# A minibinder against a cupin domain-containing protein from Mycobacteriaceae

The binder covers a surface of this mycobacterial cupin domain-containing protein where strands and a short loop lie beside a helical stretch. The surface combines small polar side chains, exposed backbone, a hydrophobic patch and acidic residues.

Target sequence: MKDTIARTLHLATDDLPWVTTSPGFEMRVLHSRPEEGFTVSQIRAQPGVVHGWHRHSAPVFGYTTAGAWGHDENYEYRPGSYIFETPGVVHRFLNGPEVTEATFISYSDAEFINLETNEVTSRLTQAAMLDVYLCGCDDLGVPRPPVLT

Starting binder, 93 residues: SKIELLAAKNRVIFESNITNKKDMIKLLQDIVKYGKDEKLKKLAKALKKEVEASDDDAPIFRAIAKIARQLKKVSEEELRIVLKILEDIAESQ

A model of the two together, with the target as the first chain:
Amino acid sequence: MKDTIARTLHLATDDLPWVTTSPGFEMRVLHSRPEEGFTVSQIRAQPGVVHGWHRHSAPVFGYTTAGAWGHDENYEYRPGSYIFETPGVVHRFLNGPEVTEATFISYSDAEFINLETNEVTSRLTQAAMLDVYLCGCDDLGVPRPPVLT
Amino acid sequence: SKIELLAAKNRVIFESNITNKKDMIKLLQDIVKYGKDEKLKKLAKALKKEVEASDDDAPIFRAIAKIARQLKKVSEEELRIVLKILEDIAESQ
Repeated sequence: MKDTIARTLHLATDDLPWVTTSPGFEMRVLHSRPEEGFTVSQIRAQPGVVHGWHRHSAPVFGYTTAGAWGHDENYEYRPGSYIFETPGVVHRFLNGPEVTEATFISYSDAEFINLETNEVTSRLTQAAMLDVYLCGCDDLGVPRPPVLT
Repeated sequence: SKIELLAAKNRVIFESNITNKKDMIKLLQDIVKYGKDEKLKKLAKALKKEVEASDDDAPIFRAIAKIARQLKKVSEEELRIVLKILEDIAESQ
């Protein structure tokens, strides 16, 4: 255990770098504890961005702070929307006409799905998510931020 | 616009399940073969080696991220080349 003493952990997020992880889609990792099964991350998506079909085998919690997005073209998730993604649901991210920001707490890896075959084509593990973020910080030439671990 | 081209490429990447090793290698190969942007081609060549060498999927996601960042810096002509490559991969599924 990196920290076995019970205490409150704090991270100020306003100045943390955003890393492009796919076209028009940025991410930052706030807290990563894969051995305890969860990652807290934030996303920032440009207008019209789609993030492909995937599922999680355990709960995902989401909270939207800017823009409008959804799992369909109704873009129901707006600032103040809380969502709970039931384990196993297959869905995709669709952004509306504005920049969207949201926070997610994920208890499992993301499994990308080929809808035609119903097969998992790849897994984005929590360790890989953190690695992609930190590698992106390196590529930007910025110091690696103090992600809670 | 450039934003519209990038959004279309994002859709094709994920709808084609380019997040698998085979299709990622094909994308990277075709960027090297057909692309005109030397920085992007050099990057694709290096990423292809990294994806081929690994037993897990992490290099696939690093490749997506690095390509996406480089695509912000290329010409509209290069974006259209990459979009065509992605569409061809999607149609082969």

At the start, most contacts come from the binder's helix 4. Its Asp57 and Phe61 meet the target strand around Ser122 and Arg123, while its Ile64, Ala65, Ala68 and Lys72 lie along target Thr20 to Pro23. Binder Arg62 and Arg69 form salt bridges with target Asp131 and Asp139, respectively.

All structures and outcomes here come from computation, and none has been measured in an experiment. Each variant is built on and compared with the incumbent, the best design up to that point.

1. Phe61Asn is predicted to weaken binding greatly. The binder's phenylalanine rests against target Phe112, Ser122, Arg123 and Leu124, whereas the asparagine variant cannot be placed reliably on the target. A small polar amide is probably a poor substitute for a ring on this partly hydrophobic patch. The starting design remains the incumbent.

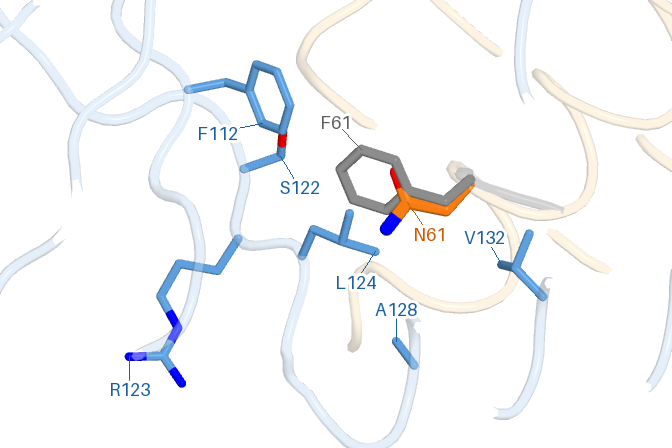
Phe61Asn overlaid on the earlier pose, with the old side chain gray, the new one orange and target residues, including Phe112 and Leu124, blue. Here and below, any dashes link polar atoms that lie close in one sampled model; only those that persist from model to model count as bonds in the text.

2. Asn10Ser makes the design more likely to bind, by the model. Neither side chain keeps a steady hold on the target from this position in helix 1, so direct contacts do not explain the gain. The variant becomes the incumbent.

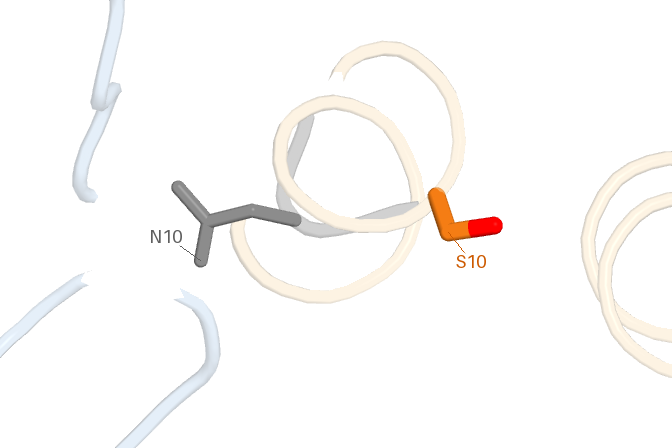
Asn10Ser, with the old binder overlaid on the new pose and no target residue near enough to draw.

3. Glu15Leu/Thr19Ile leaves predicted binding about the same. In helix 1, Glu15 hydrogen-bonds to target Ser22 and His51 and touches Val50, while leucine makes no lasting contact. In a binder loop, Thr19 contacts target Phe112 and hydrogen-bonds to Thr121 and Ser122, while isoleucine only grazes the latter two. These contacts appear dispensable here, and neither mutation is kept.

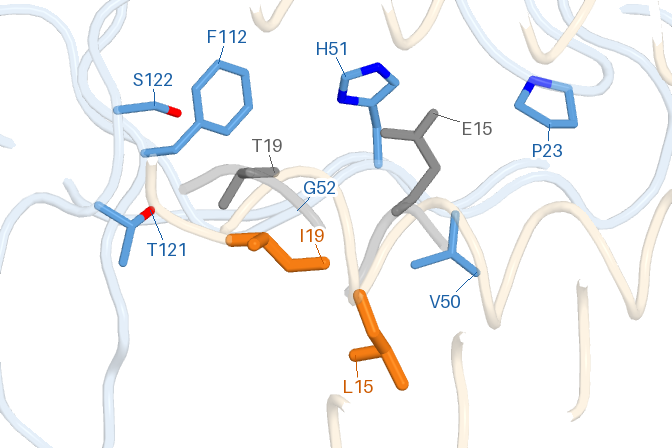
Glu15Leu/Thr19Ile with target Val50, His51, Phe112, Thr121 and Ser122.

4. With Arg62Asn, the model finds binding far less likely. The short, neutral asparagine loses the salt bridge to target Asp131, and the binder shifts. Also lost are hydrogen bonds from binder Thr19 to target Thr121 and from binder Ala65 to target Thr21, and a salt bridge from binder Lys66 to target Asp139. Arg62, which may help hold helix 4 in register, stays.

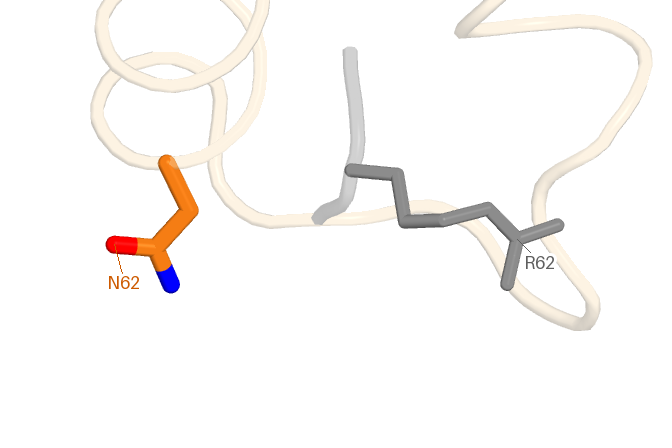
Arg62Asn, with the old binder overlaid on the new pose and no target residue within drawing range.

5. Ile64Lys is predicted to weaken binding and is dropped. Lysine still lies against target Ser22, as isoleucine does, but binder Thr19 loses its contacts with target Phe112 and Thr121. A flexible, charged side chain may seat this part of helix 4 less well than a branched hydrophobic one.

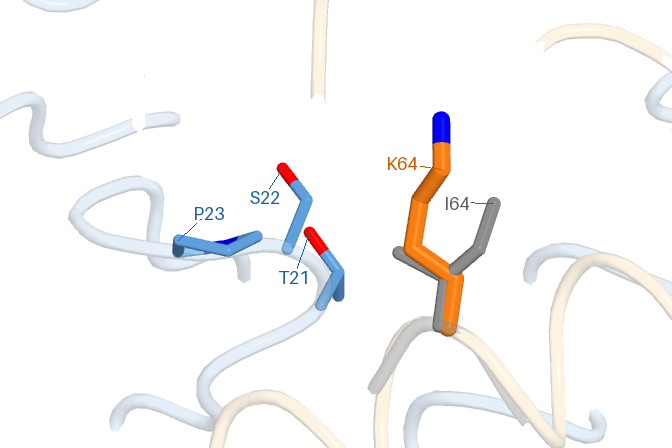
Ile64Lys beside target Thr21, Ser22 and Pro23.

6. The Phe61Glu variant is much less likely to bind, by the model. It gives up the ring that covers target Phe112 and Leu124, and no dependable bound arrangement emerges. Burying a carboxylate there is probably costly, although the similar result with asparagine suggests that losing the ring is damaging enough. The incumbent stands.

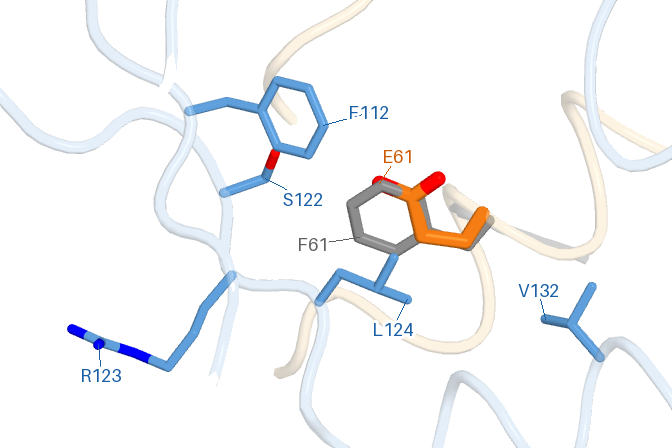
Phe61Glu overlaid on the earlier pose, with target Phe112, Ser122, Arg123 and Leu124.

7. Ala68Tyr sharply weakens predicted binding and is discarded. Both residues touch target Ser22 and Pro23, but the binder moves when tyrosine is present. Binder Phe14 gains contacts with target Ser22 and His51, and binder Arg11 trades target Pro23 for Val50. Meanwhile, binder Thr19 leaves target Phe112, and the backbone hydrogen bond between binder Ala65 and target Thr21 breaks. The ring seems too large for this close approach.

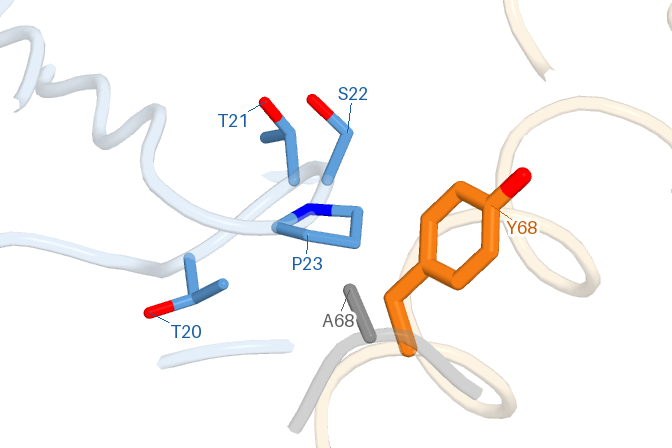
Ala68Tyr against target Thr20, Thr21, Ser22 and Pro23.

8. Glu15Gln/Arg69Lys makes binding less likely in the model. Gln15 keeps the hydrogen bond to target Ser22 and touches Val50 and His51, but no longer bonds to the histidine. Binder Arg69 bonds to the backbone of target Thr20 and forms a salt bridge with Asp139, whereas lysine offers only a hydrogen bond to the Asp139 backbone. Losing that double link is a plausible cause, though this pair alone cannot separate the mutations. Neither is kept.

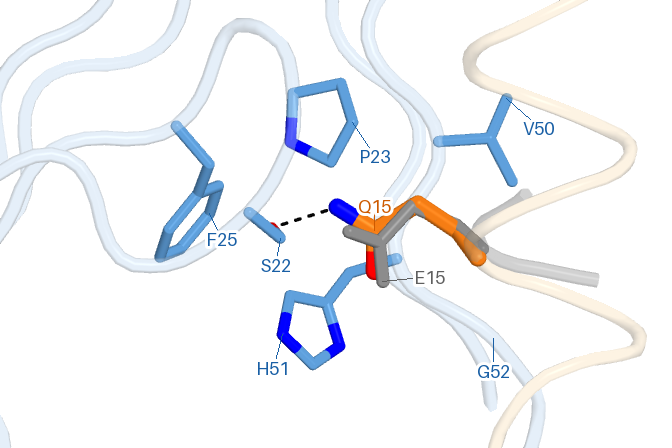
Glu15Gln with target Ser22, Pro23, Val50 and His51.

9. Ala68Val is predicted to weaken binding by a wide margin. Valine preserves the contacts with target Ser22 and Pro23, yet the binder is displaced: its Arg11 leaves target Pro23, and its Thr19 leaves target Phe112 and Thr121. Together with the tyrosine result, this suggests that even modest extra bulk does not fit. Ala68 stays.

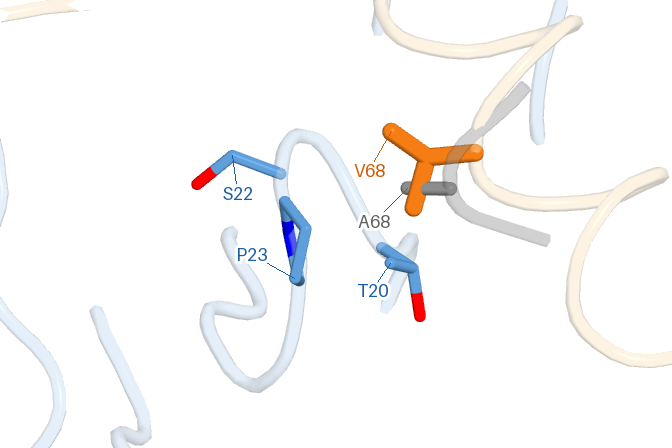
Ala68Val beside target Thr20, Ser22 and Pro23.

10. Glu15Arg is about as likely to bind as the incumbent, by the model, and is not adopted. The charge reverses and the contacts with target Ser22, Val50 and His51 disappear without replacement. As with leucine, this implies that they contribute little.

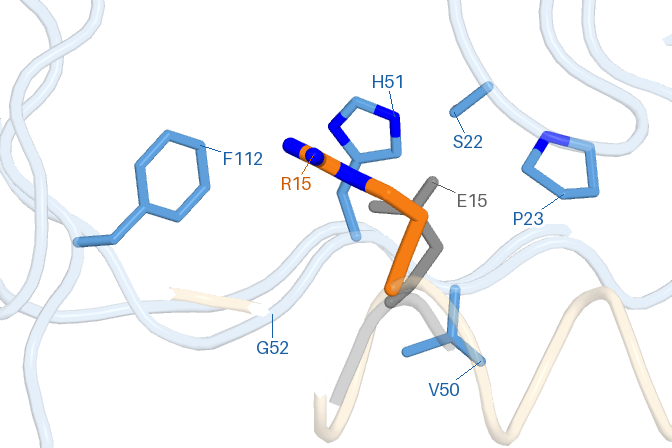
Glu15Arg with target Ser22, Val50, His51 and Phe112.

11. Glu15Gln alone has no appreciable effect on predicted binding, so the incumbent stands. This time glutamine holds none of the glutamate's contacts with target Ser22, Val50 and His51. Its neutral outcome points to Arg69Lys as the likely source of the loss in variant 8.

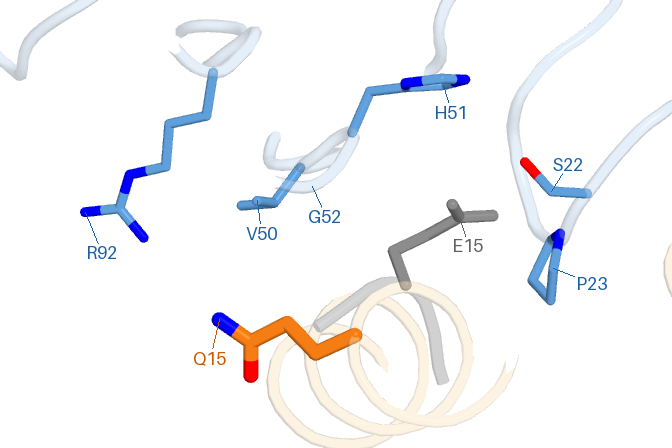
Glu15Gln with target Ser22, Val50, His51 and Arg92.

12. For Ile64His, the prediction is weaker binding. Isoleucine sits against target Ser22, while histidine only brushes Thr21, Ser22 and Pro23. Since lysine also does worse despite keeping contact, the position may prefer an aliphatic side chain to a polar one. Ile64 is retained.

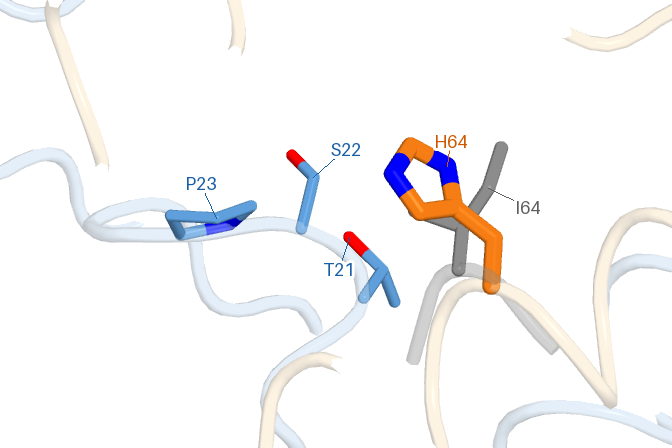
Ile64His next to target Thr21, Ser22 and Pro23.

13. Arg62His/Lys66Arg is far less likely to bind, by the model, and is set aside. In the incumbent, these helix 4 positions form salt bridges with target Asp131 and Asp139, but the variant has no trustworthy placement. Histidine is shorter than arginine and mostly uncharged, so a lost bridge to Asp131 would fit variant 4, although Lys66Arg may also contribute.

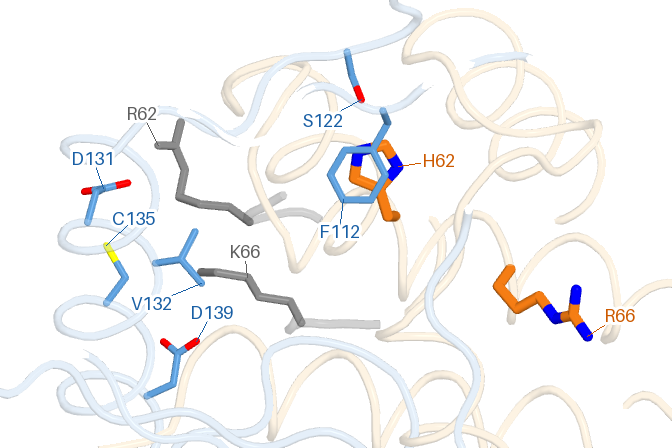
Arg62His/Lys66Arg overlaid on the earlier pose, with target Asp131, Val132, Cys135 and Asp139.

14. Val12Phe/Arg62Lys is predicted to weaken binding severely. Beforehand, binder Val12 in helix 1 only skims target Val50, and binder Arg62 pairs with target Asp131. Afterwards, the model finds no convincing complex. Lysine keeps the charge but may lack arginine's reach and hydrogen-bonding geometry, or the new phenylalanine may crowd the interface. The two effects cannot be separated, and both mutations are dropped.

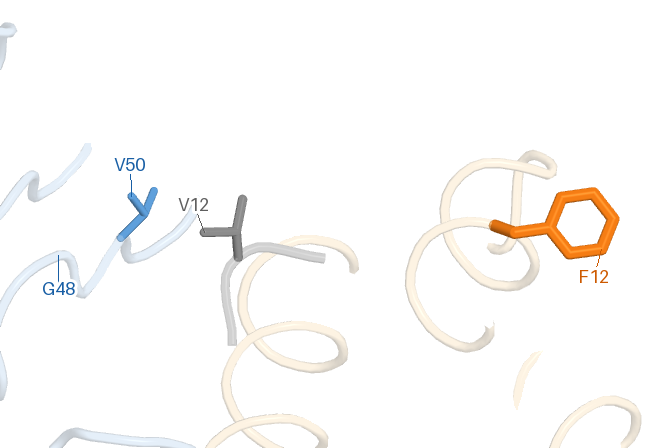
Val12Phe overlaid on the earlier pose, with target Gly48 and Val50.

15. Glu15Tyr/Phe61Trp is predicted to strengthen binding. Tryptophan keeps the packing against target Phe112, Arg123 and Leu124, though not Ser122, and adds a hydrogen bond to the Arg123 backbone. Tyr15 gives up the glutamate's contacts and has no steady partner. Elsewhere, binder Ile13 gains target Pro23, Gly24 and Val49, binder Arg11 leaves target Pro23, and binder Thr19 loses its bond to target Thr121. A larger ring that can donate a hydrogen bond is a plausible explanation, but neither mutation is tested alone here. Both enter the incumbent.

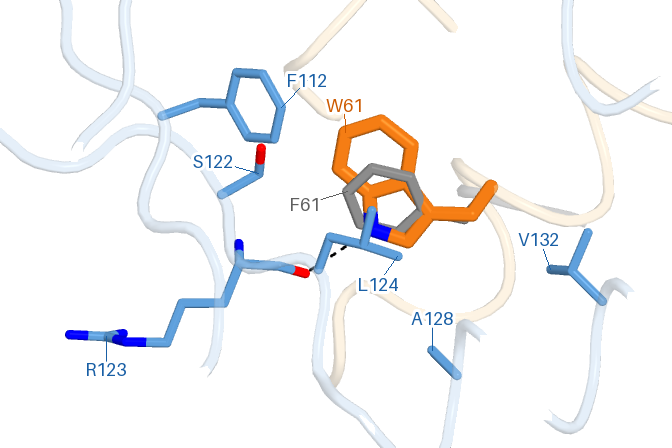
Phe61Trp among target Phe112, Ser122, Arg123 and Leu124.

16. With Trp61Tyr, predicted binding is essentially unchanged. Tyrosine covers the same target residues, Phe112, Arg123 and Leu124, and hydrogen-bonds to Ser122 in place of the Arg123 backbone. The patch seems to accept either aromatic ring with a polar group. Trp61 is carried forward.

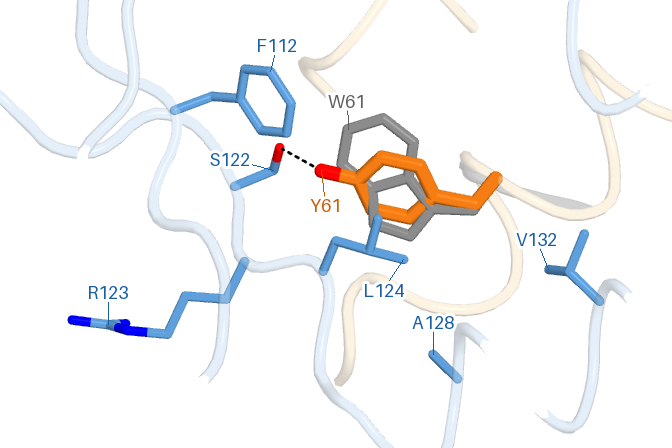
Trp61Tyr among target Phe112, Ser122, Arg123 and Leu124.

17. The model rates Lys9Ile as more likely to bind. Lysine has no persistent target contact, whereas isoleucine settles against target Pro23, whose nonpolar ring should suit it. The binder shifts, bringing its Ile3 onto target Pro47 and its Ala7 onto target Gly48 and Val49. In exchange, binder Val12 leaves target Pro23, and binder Ile13 leaves target Gly24 and Val49. The gain may reflect both the new contact and the reseating of helix 1. This variant becomes the incumbent.

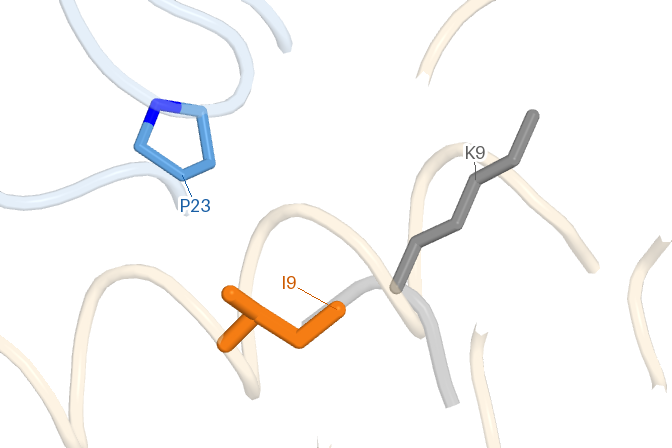
Lys9Ile beside target Pro23, with the old binder overlaid on the new pose.

18. Tyr15Glu, a return to the starting residue, neither strengthens nor weakens predicted binding appreciably. In the incumbent, Tyr15 now lies against target Val50 and Trp53 and hydrogen-bonds to Arg92. Glutamate replaces these contacts with a salt bridge to that arginine. This tolerance suggests that Phe61Trp drives the gain in variant 15, although the pose has changed since then. Tyr15 stays.

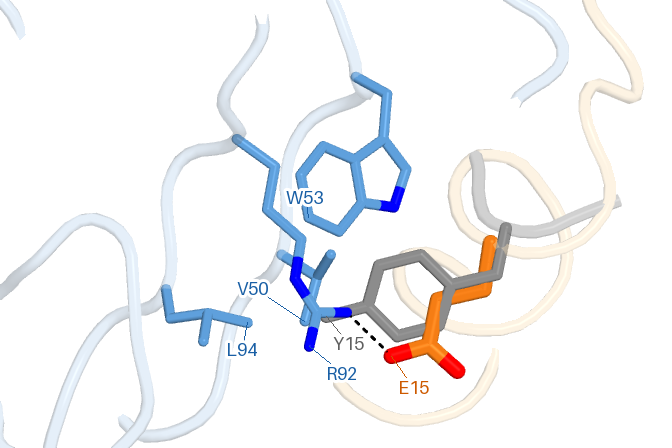
Tyr15Glu with target Val50, Trp53, Arg92 and Leu94.

The best design overall is variant 17, which carries Lys9Ile/Asn10Ser/Glu15Tyr/Phe61Trp. By the model, it is far more likely to bind than the starting design, and its interface is predicted with confidence.

Final sequence: SKIELLAAISRVIFYSNITNKKDMIKLLQDIVKYGKDEKLKKLAKALKKEVEASDDDAPIWRAIAKIARQLKKVSEEELRIVLKILEDIAESQ

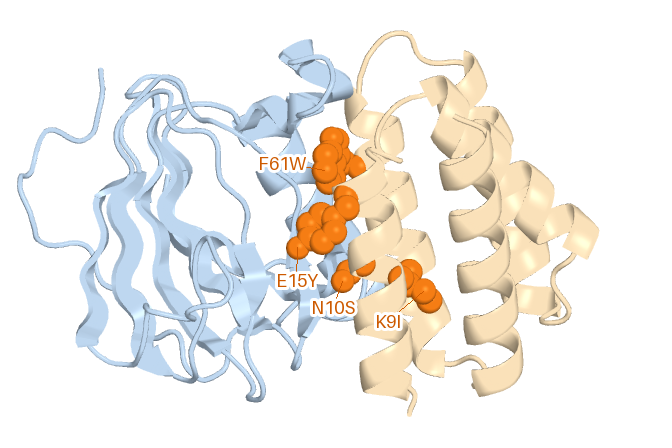
The final complex, with the target pale blue, the binder pale orange and the side chains of Lys9Ile/Asn10Ser/Glu15Tyr/Phe61Trp as orange spheres.

Against this target, the predictions favor an interface carried by binder helix 4. Position 61 needs an aromatic ring over target Phe112 and Leu124, apparently best as tryptophan or tyrosine, which can also hydrogen-bond to the adjacent strand. Arginine is favored at 62, facing target Asp131, and probably at 69, linking target Thr20 and Asp139. Beside target Ser22 and Pro23, the preference is for a branched hydrophobic residue at 64 and a small one, alanine, at 68.

In binder helix 1, the predictions favor isoleucine at 9 against target Pro23 and serine at 10, which in the final model hydrogen-bonds to the backbone of target Val50. Position 15 tolerates varied chemistry even though it can make contacts. The changes to avoid are nonaromatic polar residues at 61, polar or charged residues at 64, added bulk at 68, and replacement of either arginine, for which even lysine appears only in variants predicted to bind more weakly.